# Reshaping a nanobody against the ATP synthase epsilon chain

The target is the ATP synthase epsilon chain from Hyphomicrobiales.

Target sequence: MAELFQFELVSPERQLLSAHVAEVVVPGVEGEFGVLKDHSPLVSTINPGILKVRNDDGGWVEYFVRGGFAEISSGVLSVLAEQAVPVTEISAEQLDLAIRNAEEDLADAKDDNAKQKAEMTLSQLRDVAEALKSA

Starting nanobody, numbered sequentially rather than by an antibody scheme: EVQLVESGGGLVQAGGFLRLSCELRGSTLSAYAMAWFRQAPGKEREFVAGMGIFTEYAEFVKGRFTISRDNAKSTVYLQMSSLKPEDTAIYFCARSDRVFGFGRVESMAYWGRGTQVTVSS

Computed backbone of the complex, before any changes:
Amino acid sequence: MAELFQFELVSPERQLLSAHVAEVVVPGVEGEFGVLKDHSPLVSTINPGILKVRNDDGGWVEYFVRGGFAEISSGVLSVLAEQAVPVTEISAEQLDLAIRNAEEDLADAKDDNAKQKAEMTLSQLRDVAEALKSA
Amino acid sequence: EVQLVESGGGLVQAGGFLRLSCELRGSTLSAYAMAWFRQAPGKEREFVAGMGIFTEYAEFVKGRFTISRDNAKSTVYLQMSSLKPEDTAIYFCARSDRVFGFGRVESMAYWGRGTQVTVSS
Repeated sequence: MAELFQFELVSPERQLLSAHVAEVVVPGVEGEFGVLKDHSPLVSTINPGILKVRNDDGGWVEYFVRGGFAEISSGVLSVLAEQAVPVTEISAEQLDLAIRNAEEDLADAKDDNAKQKAEMTLSQLRDVAEALKSA
Repeated sequence: EVQLVESGGGLVQAGGFLRLSCELRGSTLSAYAMAWFRQAPGKEREFVAGMGIFTEYAEFVKGRFTISRDNAKSTVYLQMSSLKPEDTAIYFCARSDRVFGFGRVESMAYWGRGTQVTVSS
């Protein structure tokens, strides 16, 4: 029996999701973190990457997000993204270009923080792109 | 060689609508970020709308314009509604080699020659 909590994903353009969900994996600035029911309050900025949502039937829905922050308060997870789009709306060719751009960012990184951010983004994008090629 | 060909401009009354088209020749459209910019006489070229993995609009657009694409036709569109005299400008289509950062003139790799939009009061 899945325990559910309220999740909101919003960008300036639209509300992408408002639902009770079982789990959300957030691409936080210090790494991915999972949110389940009764997670402690937090605020985290988010890296460009993949936000994953597990619904009550165990299925996953994925969003490519860039910028903004995640907040857990009063049992609600809110992600206020500067940009967000369902992964199903992204072509494999666009993901391949995003990977190339992340590789360029990694090569151009001038400090360890920029390098770590580029490496995390690149890893997430490669995973999504491989999954789409298998579909 | 990559070429961008805009069309659909013209004269329209305030409150009217136009649909601009931009055909990309010499490359596939599907991977690249595409953007519309505009330039009024005596002003700098400014971002209007862009579409790649994400879609962005300039603040002044605020729901009046919609960018879209048809990858099979290698064409990007700008649907313009509620047009104002202030929207009078040459509208340019542009393509970036990146998926982000298409809101700046410096980020565009290729440009069309533009199509004139004139909105009468």

Every structure and outcome here is a computed prediction, untested by experiment.

## Mutant 1

Does binding rise with alanine in place of the nanobody's Phe54?

No, predicted binding falls. In the starting design, our first baseline, this CDR2 ring rests against the target's Phe64, Arg66, Gln83, Ala84 and Val85. With alanine, the nanobody has no reliable placement on the target. A methyl group probably cannot cover the broad strand surface that the ring does, so Phe54 stays.

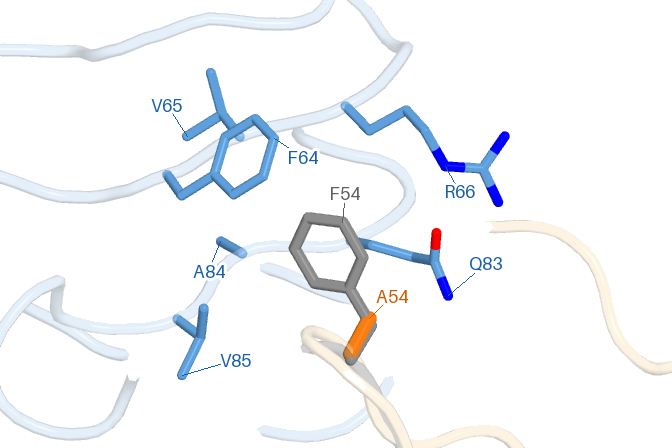
Alanine (new, orange) in place of Phe54 (old, gray), overlaid on the baseline pose, with target residues including Phe64, Arg66 and Val85 in blue. In every panel, a dashed line is a polar contact in that particular model; the discussion ignores those that don't recur across predictions.

## Mutant 2

Is it bad news for binding to put leucine in place of the nanobody's Ser30 and histidine in place of Ile53?

Yes, predicted binding suffers badly. Ser30 in CDR1 only brushes the target's Ser91, Glu93 and Gln94, while Ile53 in CDR2 nestles against target Phe64, Ile90 and Gln94. The mutant has no convincing bound structure. Polar histidine may suit that largely greasy patch poorly, but the leucine could share the blame. Neither is kept.

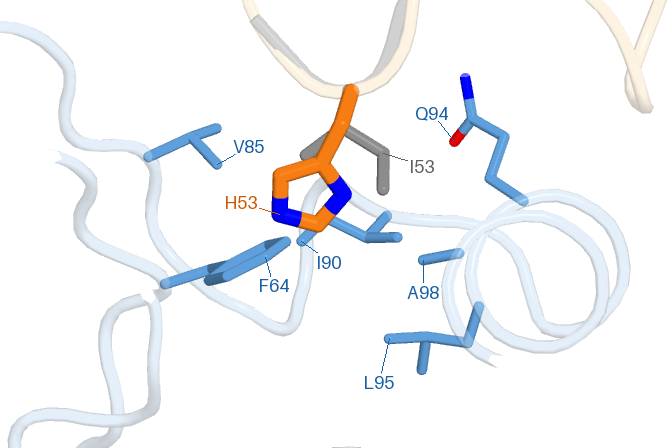
Histidine in place of Ile53, overlaid on the baseline pose near target Phe64, Ile90 and Gln94.

## Mutant 3

Does isoleucine in place of the nanobody's Val99 disrupt association with the target?

Yes, modelled association is severely disrupted. Val99 in CDR3 lies against Leu97 and Ala98 on a target helix and makes a backbone hydrogen bond to target Asn101. Isoleucine adds just one carbon, yet the docking becomes uncertain, which suggests there is little spare room against the helix. The baseline stands.

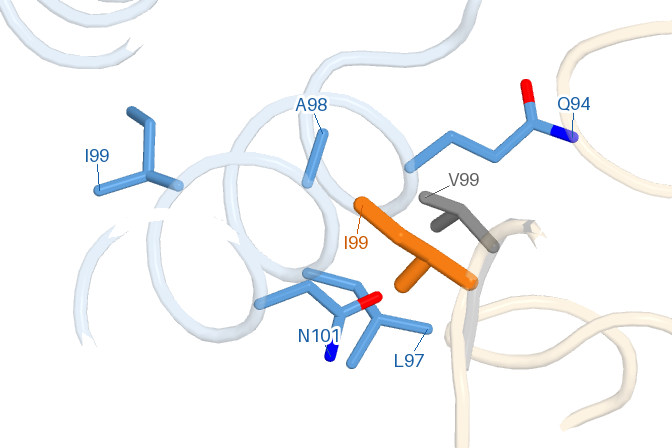
Isoleucine in place of Val99, overlaid on the baseline pose beside target Leu97, Ala98 and Asn101.

## Mutant 4

What's the verdict on serine in place of Gly52 and glutamine in place of Glu56, both in the nanobody's CDR2?

Unfavourable, with weaker predicted binding. In the baseline, Gly52 makes a backbone hydrogen bond to target Gln94, and Glu56 forms a salt bridge with target Arg66 and a hydrogen bond to Gln83. The mutant cannot be placed with confidence. Serine adds bulk and glutamine removes a negative charge, and either might be responsible. Both are dropped.

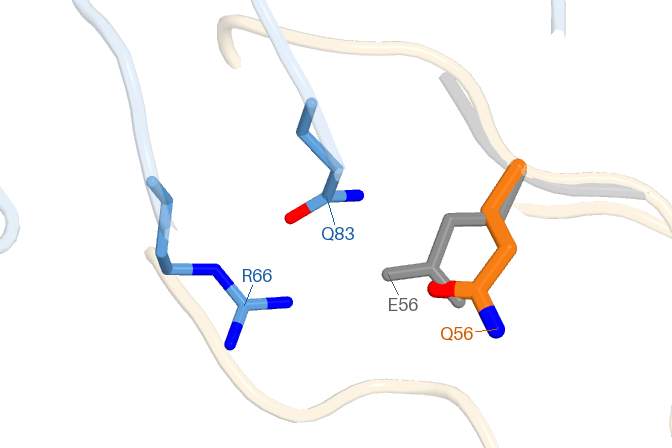
Glutamine in place of Glu56, overlaid on the baseline pose with target Arg66 and Gln83.

## Mutant 5

Is alanine in place of the nanobody's Gly52 enhancing, neutral or detrimental for affinity?

Detrimental, according to the prediction. Where glycine's backbone bonds to target Gln94, an added methyl group is enough to leave the binding mode unresolved. The loop may need glycine's small size, or the unusual backbone angles it allows, so Gly52 remains.

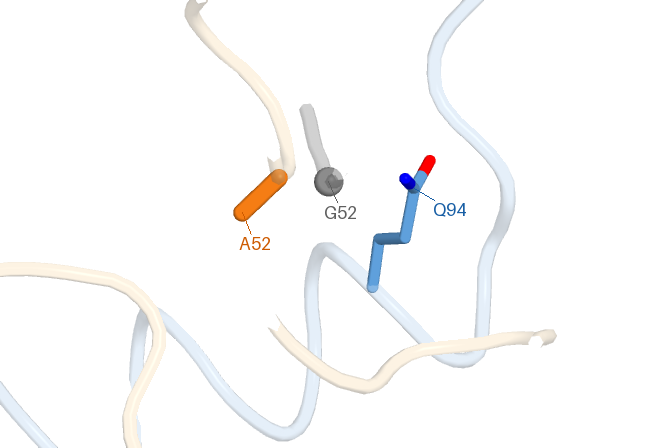
Alanine in place of Gly52, with target Gln94.

## Mutant 6

Does binding rise with threonine in place of the nanobody's Gly52 and isoleucine in place of Val99?

No, it is predicted to fall sharply. No dependable complex emerges to show what becomes of glycine's bond to target Gln94 or valine's contacts with target Leu97 and Ala98. Isoleucine alone already causes a large loss, so threonine's share is unclear, but it offers no rescue. The baseline is unchanged.

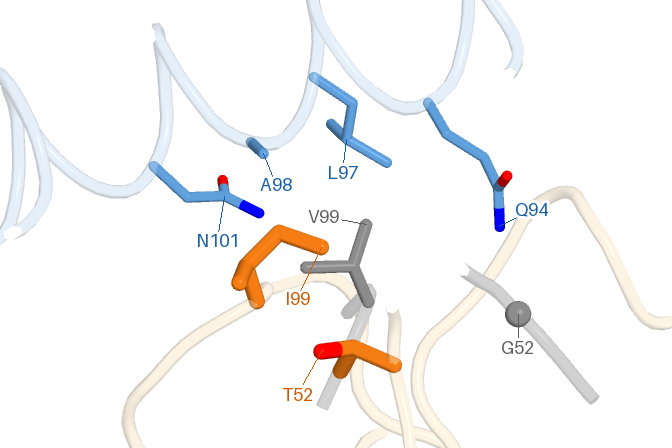
Threonine in place of Gly52 and isoleucine in place of Val99, with target Gln94, Leu97, Ala98 and Asn101.

## Mutant 7

Is tyrosine in place of both Ile53 and Asp97 bad news for the nanobody?

Yes, computed binding suffers greatly. Ile53 normally fits against target Phe64, Ile90 and Gln94, whereas Asp97 in CDR3 just grazes target Leu97 and Asn101. The mutant's position on the target is uncertain. As with histidine, a ring at 53 may be the wrong shape, though neither mutant tests that position alone. Both replacements are discarded.

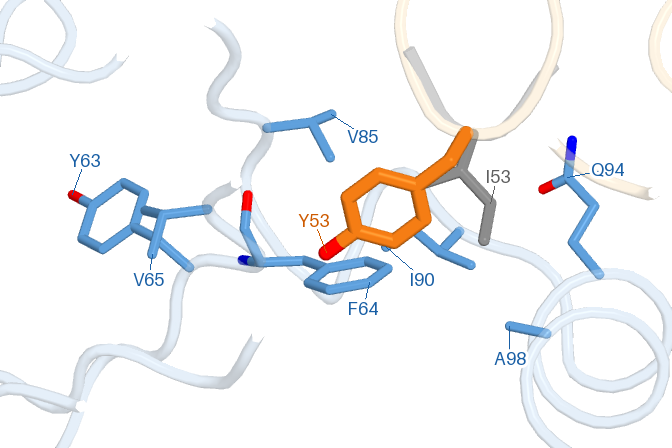
Tyrosine in place of Ile53, overlaid on the baseline pose near target Phe64, Val85, Ile90 and Gln94.

## Mutant 8

Do arginine in place of the nanobody's Tyr57 and leucine in place of Phe100 disrupt association?

No, they promote it in the prediction. Tyr57 in CDR2 has no consistent partner, but arginine forms a salt bridge with target Glu13. In CDR3, Phe100's packing against target Phe64 and Arg66 gives way to light leucine contacts with target Arg66, Ala98, Thr121 and Leu125. The new charge pair is a plausible source of the gain, although the two effects cannot be separated. Both replacements enter the baseline.

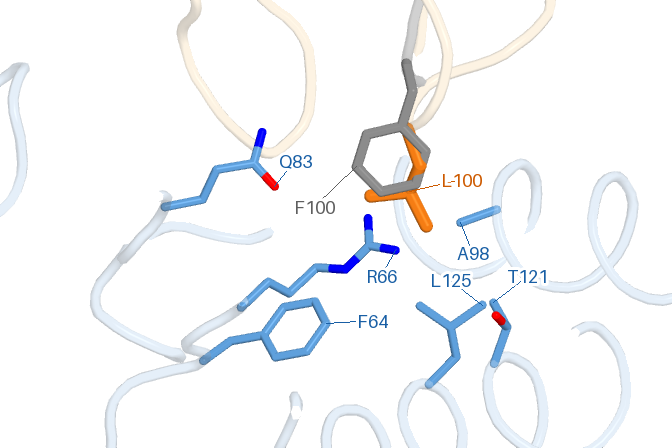
Leucine in place of Phe100, with target residues including Phe64, Arg66, Thr121 and Leu125.

## Mutant 9

What's the verdict on tyrosine in place of the nanobody's Thr55 and lysine in place of Arg57?

Neutral, with predicted binding about the same. Tyrosine leans on target Glu13 as threonine does, and lysine keeps the salt bridge to that glutamate while also resting against it. Either positive side chain seems able to serve at 57, at least in this pairing. The baseline retains Thr55 and Arg57.

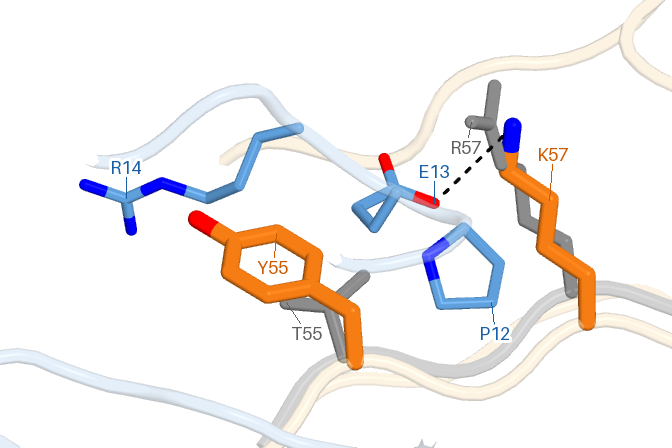
Tyrosine in place of Thr55 and lysine in place of Arg57, with target Pro12, Glu13 and Arg14.

## Mutant 10

How should we classify glycine in place of the nanobody's Asp97: enhancing, neutral or detrimental?

Strongly detrimental to predicted affinity. In the current baseline, Asp97 makes a backbone hydrogen bond to target Asn101. Glycine could in principle do the same, yet the mutant finds no well-defined position. Its extra flexibility may loosen CDR3, so Asp97 is retained.

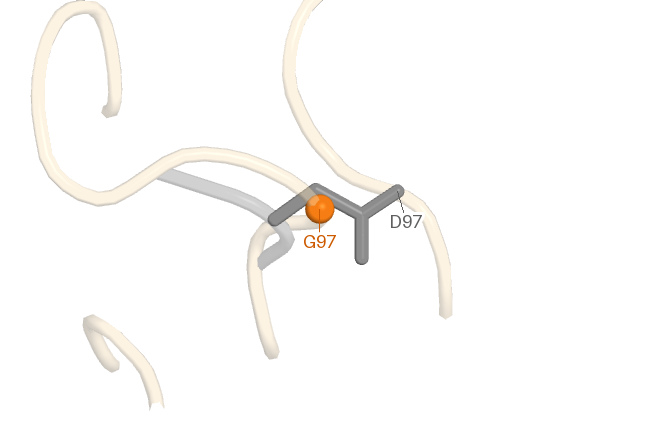
Glycine in place of Asp97, with no target residue near enough to draw.

## Mutant 11

Does binding rise with threonine in place of the nanobody's Val99?

Yes, predicted binding rises. Threonine keeps valine's contact with target Ala98, but the packing against target Leu97 and the backbone bond to Asn101 drop away, so the contacts don't explain the gain. Unlike isoleucine, threonine is about the size of valine, and it may bring a useful hydroxyl without crowding the helix. Thr99 joins the baseline.

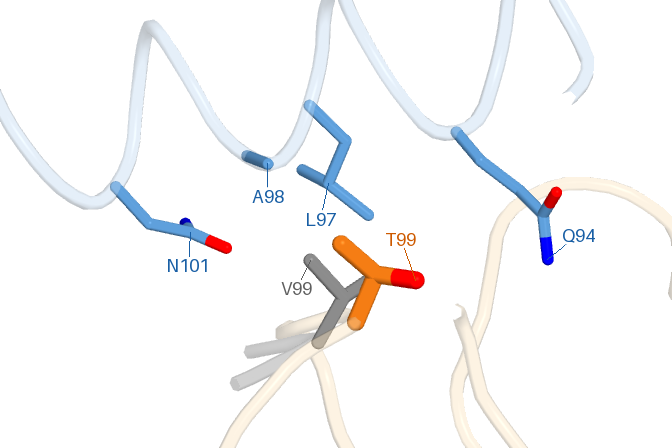
Threonine in place of Val99, beside target Gln94, Leu97, Ala98 and Asn101.

## Mutant 12

Are proline in place of Thr28 and glycine in place of Ala33, both in the nanobody's CDR1, bad news?

No, good news: modelled binding rises. Neither position holds a steady contact with the target, before or after. Elsewhere, the nanobody's Ser30 and Tyr32 gain backbone hydrogen bonds to target Ser91 and Gln94 respectively. Its Ile53 reaches target Leu95, while its Thr99 loses touch with target Ala98.

Proline restricts a backbone and glycine frees it, so one or both may reshape the loop to seat other residues better. Both are carried forward.

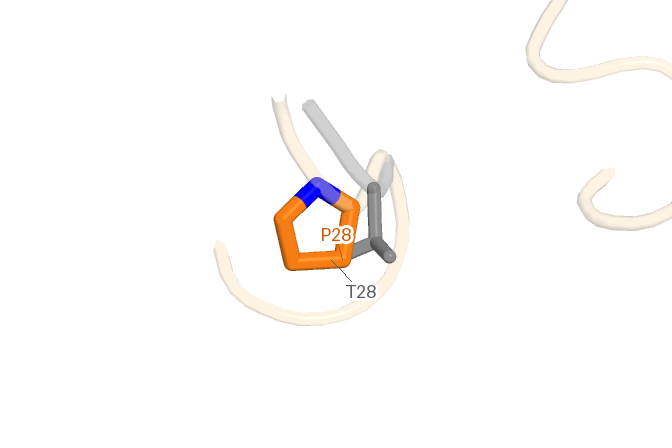
Proline in place of Thr28, with no target residue close enough to show.

## Mutant 13

Does valine in place of the nanobody's Leu29 disrupt association?

No, association is predicted to improve. Leucine at this CDR1 position makes no lasting contact, and valine only skims target Gln94. That seems too little to explain the gain, so the shorter, beta-branched side chain may instead help the loop settle. Val29 becomes part of the baseline.

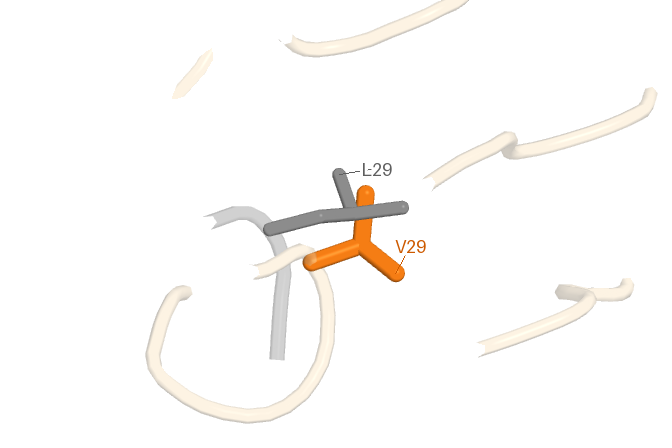
Valine in place of Leu29, with no target residue within drawing range.

## Mutant 14

What's the verdict on tryptophan in place of the nanobody's Thr55 and histidine in place of Arg57?

Very unfavourable, with much weaker predicted binding. In the baseline, Thr55 lightly touches target Glu13 and Arg57 forms the salt bridge to it. The mutant yields no trustworthy complex. Histidine is mostly uncharged at neutral pH and probably a poor partner for glutamate, but tryptophan may also fit badly. Neither is adopted.

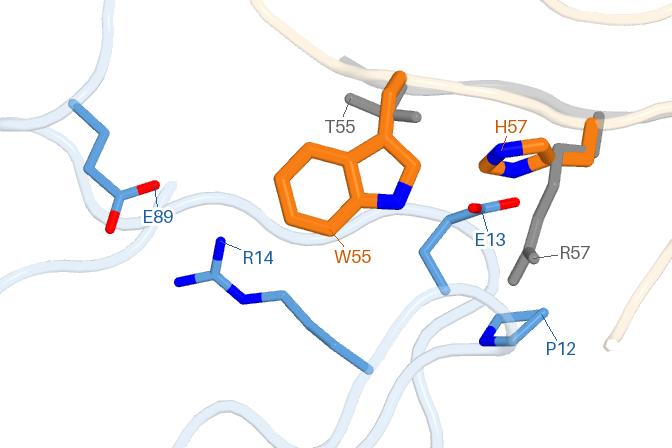
Tryptophan in place of Thr55 and histidine in place of Arg57, overlaid on the baseline pose near target Pro12, Glu13, Arg14 and Glu89.

## Mutant 15

Is asparagine in place of the nanobody's Ser30 enhancing, neutral or detrimental?

Highly detrimental to computed affinity. Serine's backbone bond to target Ser91 is reduced to glancing contacts with Ser91 and Gln94. The change also reaches CDR2, where Ile53 leaves target Phe64, Ile90 and Leu95 for Ala98, and both Ile53 and Thr55 gain backbone bonds to target Gln83. Those bonds apparently cannot repay the lost hydrophobic packing and CDR1 anchor. Ser30 stays.

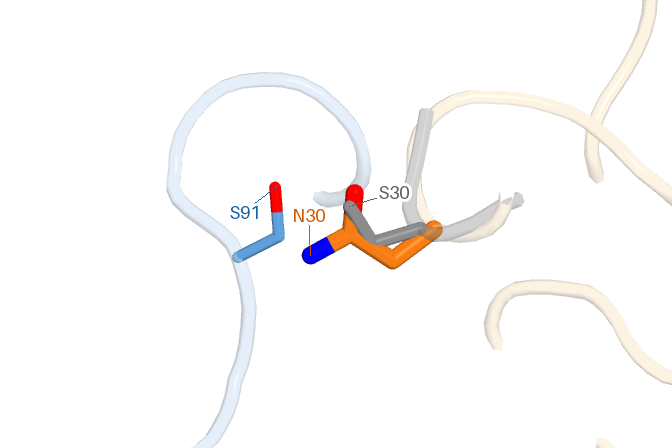
Asparagine in place of Ser30 near target Ser91, with the baseline nanobody overlaid on the mutant's pose.

## Mutant 16

Does binding rise with histidine in place of the nanobody's Thr55?

No, predicted binding falls steeply. Threonine makes only faint contact with target Glu13, yet with histidine the nanobody cannot be docked reliably. The contacts don't explain this, and size alone is a doubtful cause, since tyrosine is tolerated here alongside Lys57 on an earlier baseline. Thr55 is kept.

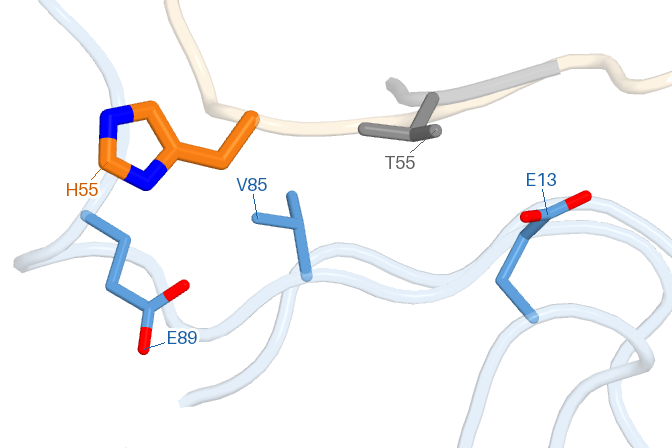
Histidine in place of Thr55, overlaid on the baseline pose with target Glu13, Val85 and Glu89.

## Mutant 17

Is proline in place of the nanobody's Val29 bad news for binding?

Yes, binding is expected to suffer. Valine's slight touch on target Gln94 disappears, along with the backbone bonds from the nanobody's Ser30 and Tyr32 and the contact between its Ile53 and target Leu95. In exchange, its Ala31 meets target Gln94, Gly52 bonds to that same glutamine, and Thr99 returns to target Ala98. This reverses the contact changes of mutant 12, perhaps because a second consecutive proline overconstrains CDR1. Val29 remains.

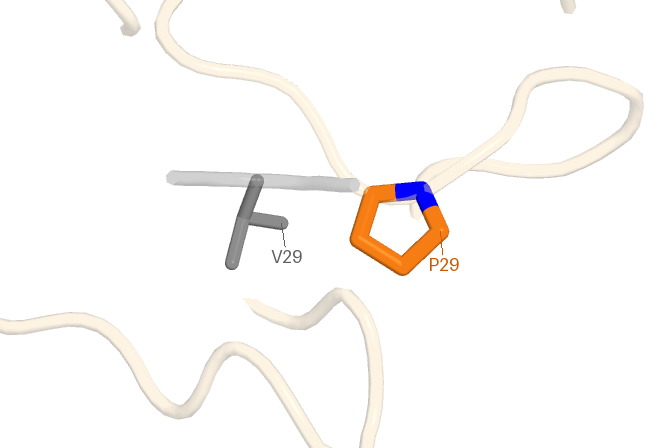
Proline in place of Val29, with no target residue near enough to appear.

## The resulting design

The best design is mutant 13, predicted to bind far better than the start and modelled with a confident interface. It carries Pro28, Val29, Gly33, Arg57, Thr99 and Leu100.

Final sequence: EVQLVESGGGLVQAGGFLRLSCELRGSPVSAYGMAWFRQAPGKEREFVAGMGIFTERAEFVKGRFTISRDNAKSTVYLQMSSLKPEDTAIYFCARSDRTLGFGRVESMAYWGRGTQVTVSS

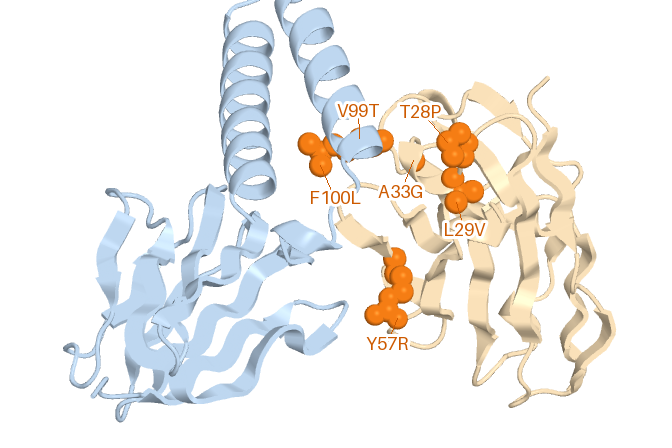
The final complex, with the target in pale blue, the nanobody in pale orange and side chains that differ from the start as orange spheres.

## What this target wants from a binder

The predictions favour a hydrophobic centre in CDR2: an aromatic ring at 54 over the target strands around Phe64 and Val85, and an aliphatic Ile53 against target Phe64, Ile90 and Leu95. Polar contacts surround it, with a positive side chain at 57 for target Glu13, Glu56 bonding to target Gln83, and Arg98 pairing with target Asp105.

Along the target helix, they favour a compact threonine at nanobody position 99, which in the final model lies against target Leu97 and hydrogen bonds to the backbone of Gln94. That glutamine also bonds with the nanobody's Tyr32 and framework Arg69. Nearby, the nanobody's Asp97 bonds to target Asn101 and its Leu100 rests on target Leu125. In CDR1, shape appears to matter: Pro28 with Gly33, plus Val29, make little contact themselves but support a loop in which Ser30 bonds to target Ser91.

The predictions argue against trimming the nanobody's Phe54 to alanine, enlarging Gly52 or position 99, and introducing proline at 29, asparagine at 30, histidine at 55 or glycine at 97. Rings at 53 also look risky, though they appear only alongside other replacements.